The target is a bacterial phosphoesterase.

Target sequence: MKEHIIGVISDTHGLLRVEAIEALKGCELIIHSGDIGDLNVLKKLREIAPVVAVRGNCDKGTWSDELKESEVVEVGDVTIYIIHNIDDLSLDPVATGLRVVISGHSHKPHNYTRDQVLYLNPGSAGPRRFKLPVSAAVLKISSNSMAAELIHLSDDYPFK

Starting binder sequence: PTPDERAARRRLVARAGRALDRLVVRQGRRYGDPADAERMLRELERIQRTTPDARRQNRLMLRAVAGFIDEMRAKGR

Predicted complex (target, then binder):
Amino acid sequence: MKEHIIGVISDTHGLLRVEAIEALKGCELIIHSGDIGDLNVLKKLREIAPVVAVRGNCDKGTWSDELKESEVVEVGDVTIYIIHNIDDLSLDPVATGLRVVISGHSHKPHNYTRDQVLYLNPGSAGPRRFKLPVSAAVLKISSNSMAAELIHLSDDYPFK
Amino acid sequence: PTPDERAARRRLVARAGRALDRLVVRQGRRYGDPADAERMLRELERIQRTTPDARRQNRLMLRAVAGFIDEMRAKGR
């Protein structure tokens, strides 16, 4: 009850891997930080948990018209800001009380804290790009801790 | 929470509110017109007036400003 488990996934580009589904099971909420690629990815993620998603630079078509470019989500006492490309961040997280910033776009996973703000990019869960990992993340929030874990997904999927 | 902790939280939220007001003005001037910024500032003032809980107030203001920023970027594209 006091621990919230949040799945974090990005840059699926139309592919939802079985390994990603397995990594996200048990999460109470899934955040998709953009470049979803296909409505079916969202539909399948919603079978696991409620989904909050933002539009990425590759998300086009009427299925994506309802997606916002950014989202604000509160989990427990933690306010989370989601934006696909962190270079578009206009809010000052420290000044405005954000505790987590979730992004995507670069396909480069990272998980670091600066000035008590956690910056998380889960990496790309989609088709493997040359030399970049395939990954997702889990964010755990409780009354006295907040931590993210990057989860390496299978790299057996053929390059496209 | 102690009286000192409650006071510190209120000060943090007040600082956050002022930072959000400044951002609204900058975004409206950069991408829109003064009327857009004025409408958003009135909405932020309404949220502050009608939302006594500091955490909920900050959350509502953040959501409103995030939407405003998205609108302003769309105008600049």

All structures and binding effects described here are computed estimates, which only experiments could confirm.

The L62M mutant is predicted to bind far worse than the starting design, which remains the reference, meaning the best design so far and the base for the next swap. Leu62, in binder helix 3, rests against target Leu91 and Leu98. Methionine keeps Leu98 but trades Leu91 for Val72 and Thr96. Both side chains are hydrophobic, so the patch may prefer leucine's compact, branched shape to a flexible chain.

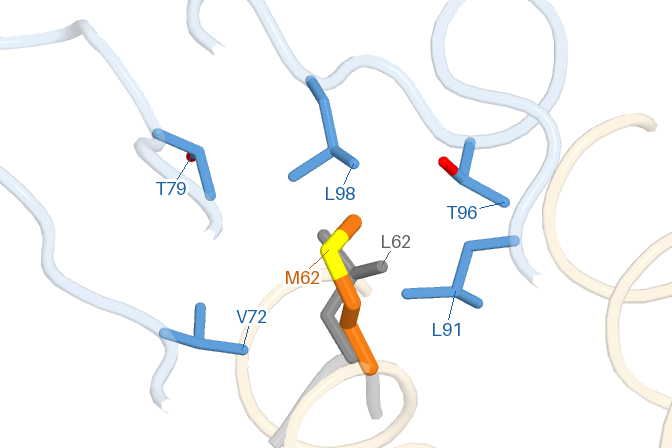
L62M beside target Val72, Thr79, Leu91, Thr96 and Leu98, with the old side chain in gray, the new one in orange and target residues in blue. Throughout, dashed lines are the polar contacts of just the one model drawn; the description keeps to bonds found in a majority of the models.

With A66G, predicted binding is much worse. Ala66 in binder helix 3 only grazes target Ser70, Val72 and Tyr81, yet the glycine mutant cannot be placed reliably on the target. Glycine removes a methyl group and tends to loosen helices, and either effect could matter.

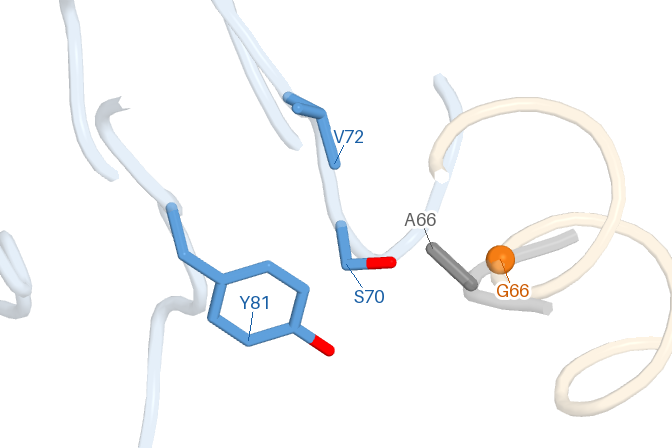
A66G overlaid on the reference pose, near target Ser70, Val72 and Tyr81.

A19Y is predicted to bind far better and becomes the reference. Ala19 in binder helix 1 scarcely reaches target Ala95 and Thr96. Tyrosine lies against both and against Asp92, whose backbone it also hydrogen bonds. Meanwhile, binder Leu62 exchanges its contact with target Leu91 for one with Thr96. The ring probably fills space that alanine leaves empty, while adding a polar anchor.

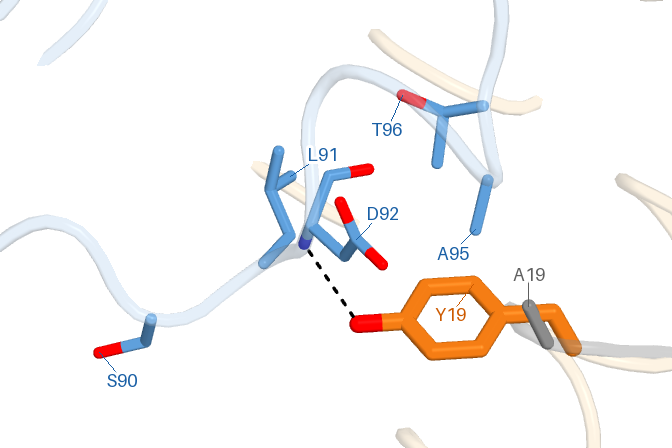
A19Y with target Ser90, Leu91, Asp92, Ala95 and Thr96.

Adding R63Q to this Tyr19 reference makes predicted binding far worse. Arg63 in binder helix 3 leans on target Val72 and hydrogen bonds to its backbone. The mutant has no dependable bound model. Glutamine can also donate hydrogen bonds, but it may be too short to make this one.

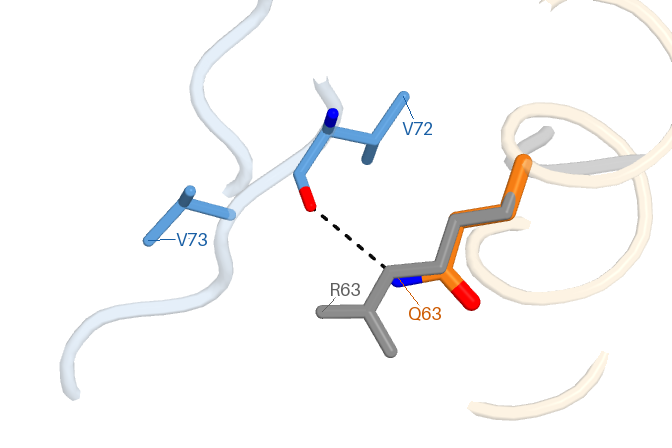
R63Q next to target Val72 and Val73.

At the same position, R63Y is also expected to bind much worse, and its placement is uncertain. Tyrosine offers plenty of packing surface, but its rigid ring presumably cannot follow arginine's path along target Val72 to the backbone. The binder keeps Arg63.

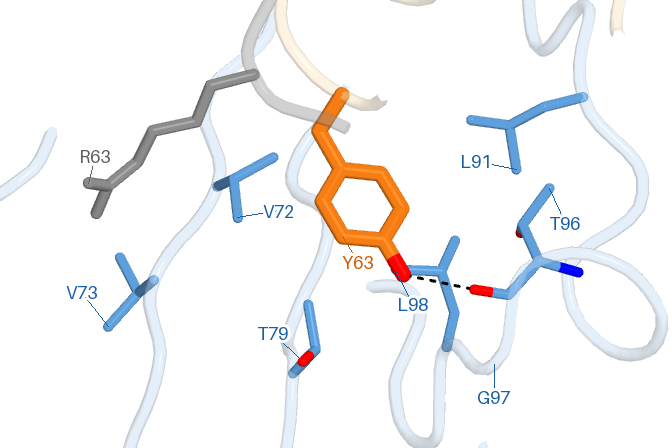
R63Y among target residues including Val72, Val73, Thr79 and Leu98.

The R59N swap gives far worse predicted binding. Arg59 in binder helix 3 lies along target Glu74 and forms a salt bridge with it, whereas no convincing complex emerges with asparagine. The swap changes charge, length and nonpolar surface together, so it cannot show which matters. One possibility is that a short, polar side chain covers Glu74 poorly.

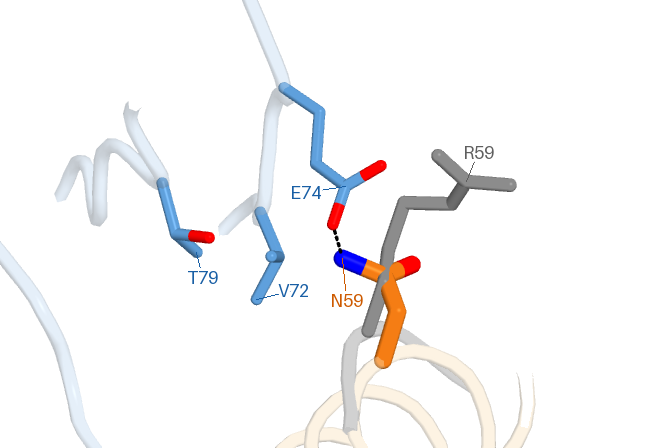
R59N near target Val72, Glu74 and Thr79.

For L20S, the prediction is much worse binding. Leu20 in binder helix 1 sits against target Thr96, and the serine mutant finds no well-defined position on the target. Serine is probably too small and polar to replace that hydrophobic contact, and it also favors helices less.

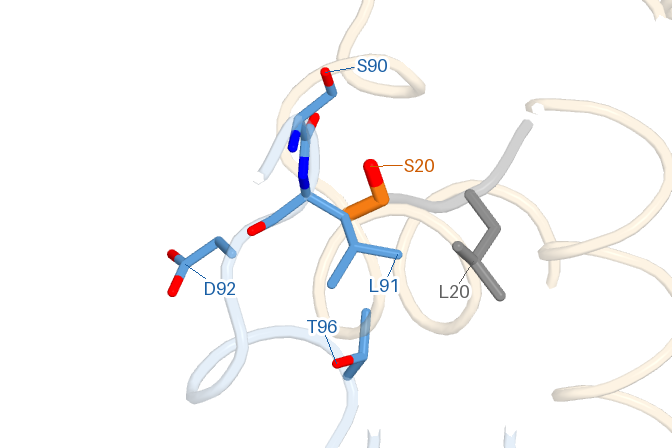
L20S overlaid on the reference pose, with target Ser90, Leu91, Asp92 and Thr96.

The R55S mutant is predicted to bind far worse. In the reference, Arg55 of binder helix 3 touches target Glu74 and pairs its charge with Asp77. With serine, the bound arrangement is unresolved. This acidic patch seems to suit a long, positive side chain, and serine has neither the reach nor the charge.

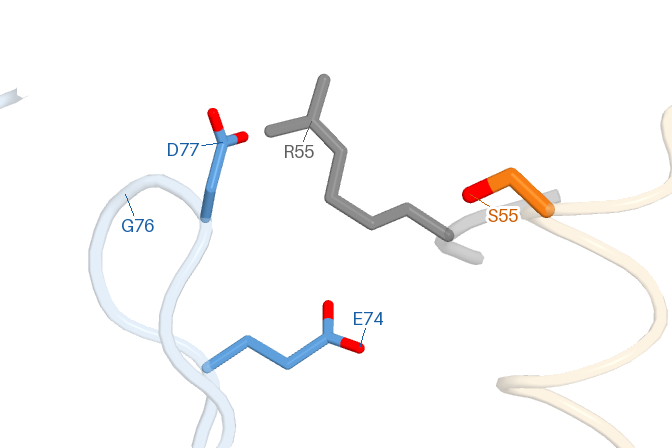
R55S beside target Glu74, Gly76 and Asp77.

Y19F makes computed binding much worse, so Tyr19 stays in the binder. Phenylalanine retains the ring that contacts target Asp92, Ala95 and Thr96, but lacks the hydroxyl. This points to the hydrogen bond with the Asp92 backbone as an important part of tyrosine's contribution, although the mutant's model is too uncertain to show where its ring sits.

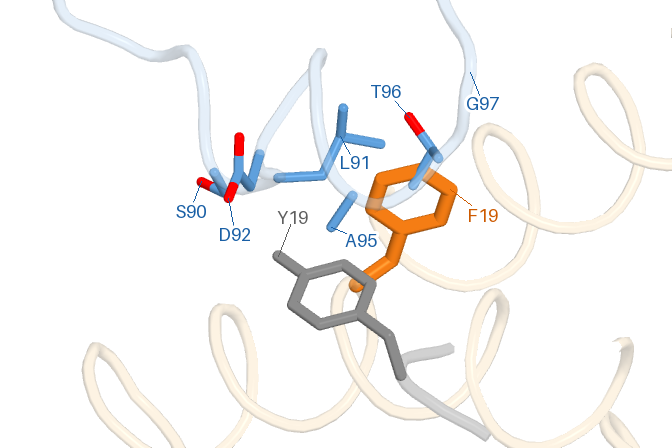
Y19F overlaid on the reference pose, with target residues including Asp92, Ala95 and Thr96.

With L23Y, the binder is expected to bind far worse. Leu23 in its first helix meets target Leu91, a simple pairing of aliphatic side chains. The tyrosine mutant yields no trustworthy complex, perhaps because a larger ring with a polar tip crowds this spot.

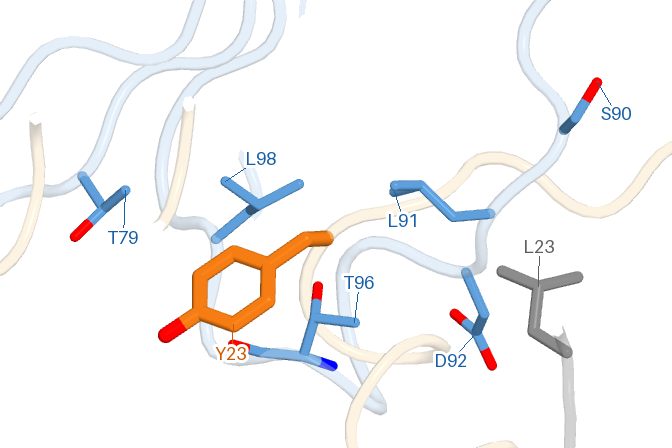
L23Y overlaid on the reference pose, near target residues including Ser90, Leu91 and Asp92.

The L62H swap leads to much worse predicted binding. Binder Leu62 nestles among target Val72, Thr96 and Leu98 in the reference, while the histidine mutant cannot be positioned with confidence. A flat, polar ring likely fits this largely nonpolar patch poorly. Together with L62M, the result suggests that both shape and hydrophobicity count.

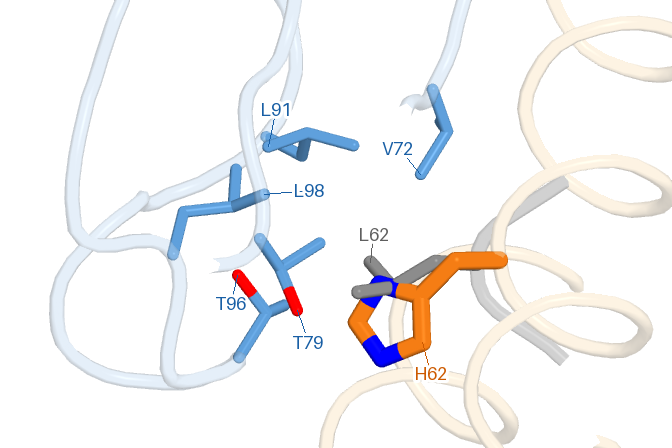
L62H overlaid on the reference pose, among target Val72, Thr79, Leu91, Thr96 and Leu98.

I69L is predicted to bind better, and Leu69 joins Tyr19 in the new reference. Ile69 in binder helix 3 contacts target Ser90 and Leu91, whereas leucine contacts only Leu91, so the contacts alone do not explain the gain. Leucine branches farther from the backbone, which may ease the fit or steady the helix.

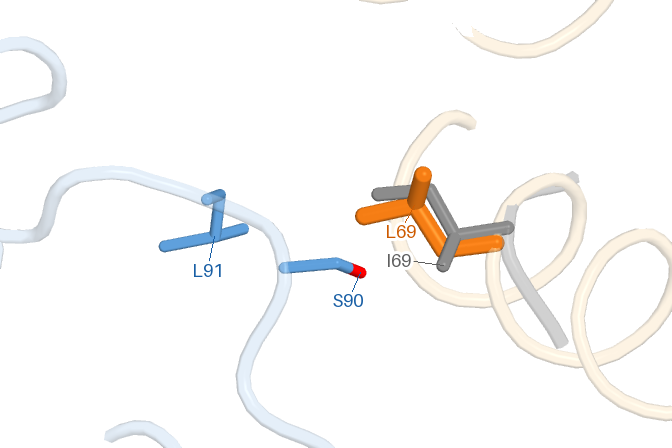
I69L next to target Ser90 and Leu91.

Against that reference, R73N is computed to bind far worse. Arg73 in binder helix 3 forms a salt bridge with target Glu69, rests on Asp88, and hydrogen bonds to Ser90 and the Asp88 backbone. No reliable binding mode appears with asparagine, which is neutral and probably too short to span this network.

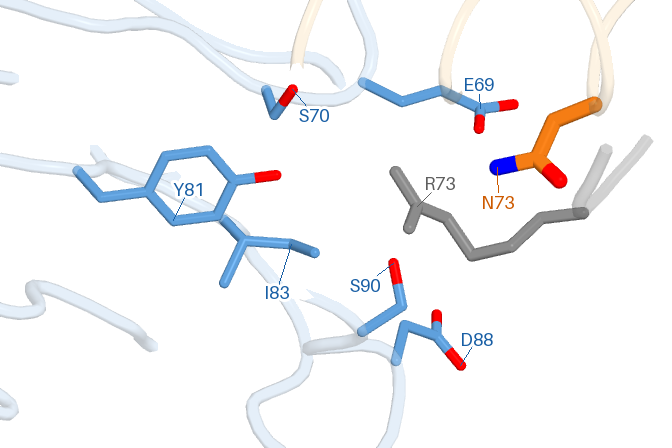
R73N with target residues including Glu69, Asp88 and Ser90.

The R59L swap gives better predicted binding and is carried forward with Tyr19 and Leu69. Leucine still lies against target Glu74, though the salt bridge is gone and binder Arg55 loses a hydrogen bond to the backbone of target Gly76. A charge at position 59 therefore seems dispensable. Given the asparagine result, what likely matters is nonpolar packing surface or a preference for helices, both of which leucine shares with arginine.

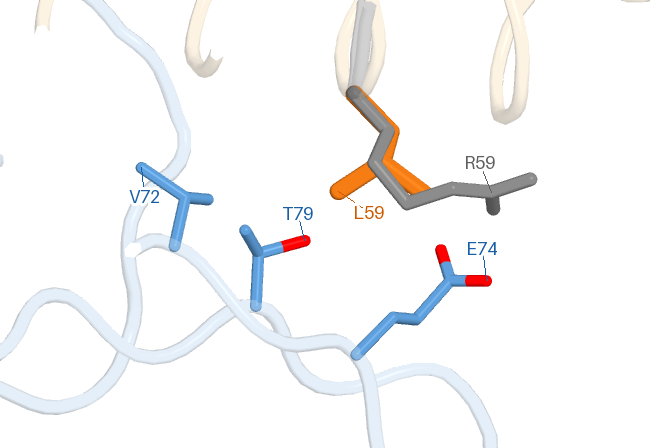
R59L near target Val72, Glu74 and Thr79.

The L12F mutant is expected to bind much worse than the updated reference. Neither side chain at this site in binder helix 1 makes a lasting contact with the target. Elsewhere, binder Leu69 gains contact with target Ser90, but binder Ala16 leaves target Thr96, and Tyr19 loses its packing and hydrogen bond with target Asp92. The bulkier ring may shift helix 1 and disturb the interface indirectly.

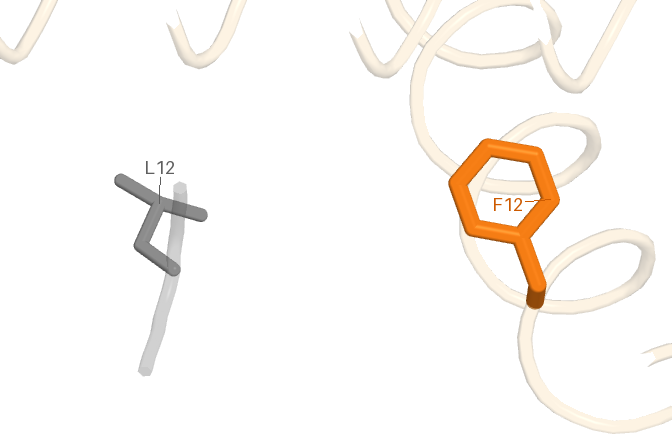
L12F with the reference binder overlaid on the mutant's pose and no target residue close enough to draw.

With N58D, predicted binding is far worse. Asn58 in binder helix 3 hydrogen bonds to the backbone of target Thr96, while aspartate holds no stable contact. Binder Ala16 also parts from Thr96, and Tyr19 loses its hold on target Asp92. Binder Leu62, Leu69 and Asp70 gain packing on target Leu91, Ser90 and Ser70, respectively, without making up the difference. The likely cause is that aspartate, though similar in shape, lacks asparagine's hydrogen bond donor.

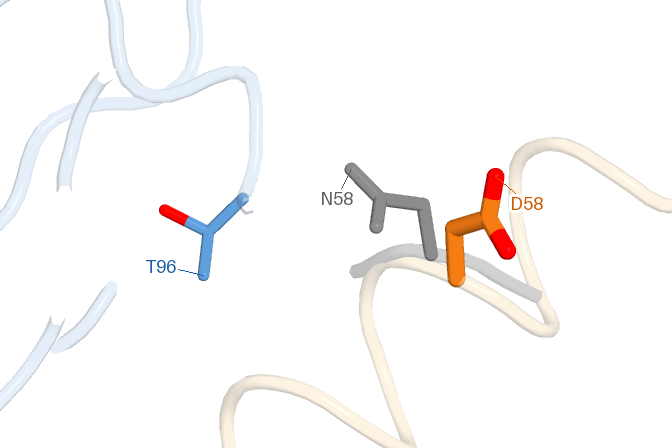
N58D beside target Thr96.

The best design in the series is A19Y+R59L+I69L, which is predicted to bind far better than the start.

Its sequence: PTPDERAARRRLVARAGRYLDRLVVRQGRRYGDPADAERMLRELERIQRTTPDARRQNLLMLRAVAGFLDEMRAKGR

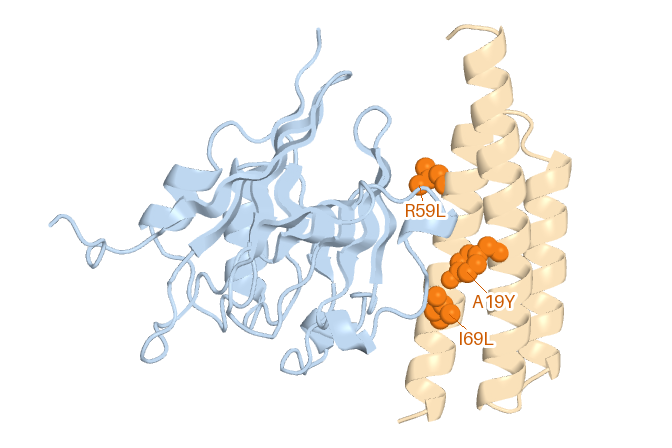
The whole final complex, with the target in pale blue, the binder in pale orange and the side chains changed by A19Y+R59L+I69L as orange spheres.

Against this target, the predictions favor a binder whose helices 1 and 3 cover target Val72, Leu91, Thr96 and Leu98 with closely fitting aliphatic side chains. Leucine is the preferred residue among those compared at binder positions 20, 23, 62 and 69, and also at 59, over target Glu74. Position 19 favors tyrosine, which combines ring packing with a hydrogen bond to the backbone of target Asp92.

Around this core, the predictions favor hydrogen bond donors that reach the target's backbone: binder Asn58 to Thr96, Arg63 to Val72 and Arg73 to Asp88. Long, positive side chains suit the acidic edges, with binder Arg55 facing target Glu74 and Asp77, and Arg73 facing Glu69. Binder Ala16, Asp70 and Arg77 also make contacts, but no mutant tests them.

The modelled results argue against shortening the arginines at 55, 63 and 73, removing the donors at 19 and 58, or placing small polar residues at 20 and 59. They also disfavor methionine or histidine at 62, glycine at 66, and the aromatic swaps at 12, 23 and 63, even where the side chain itself has no steady contact with the target.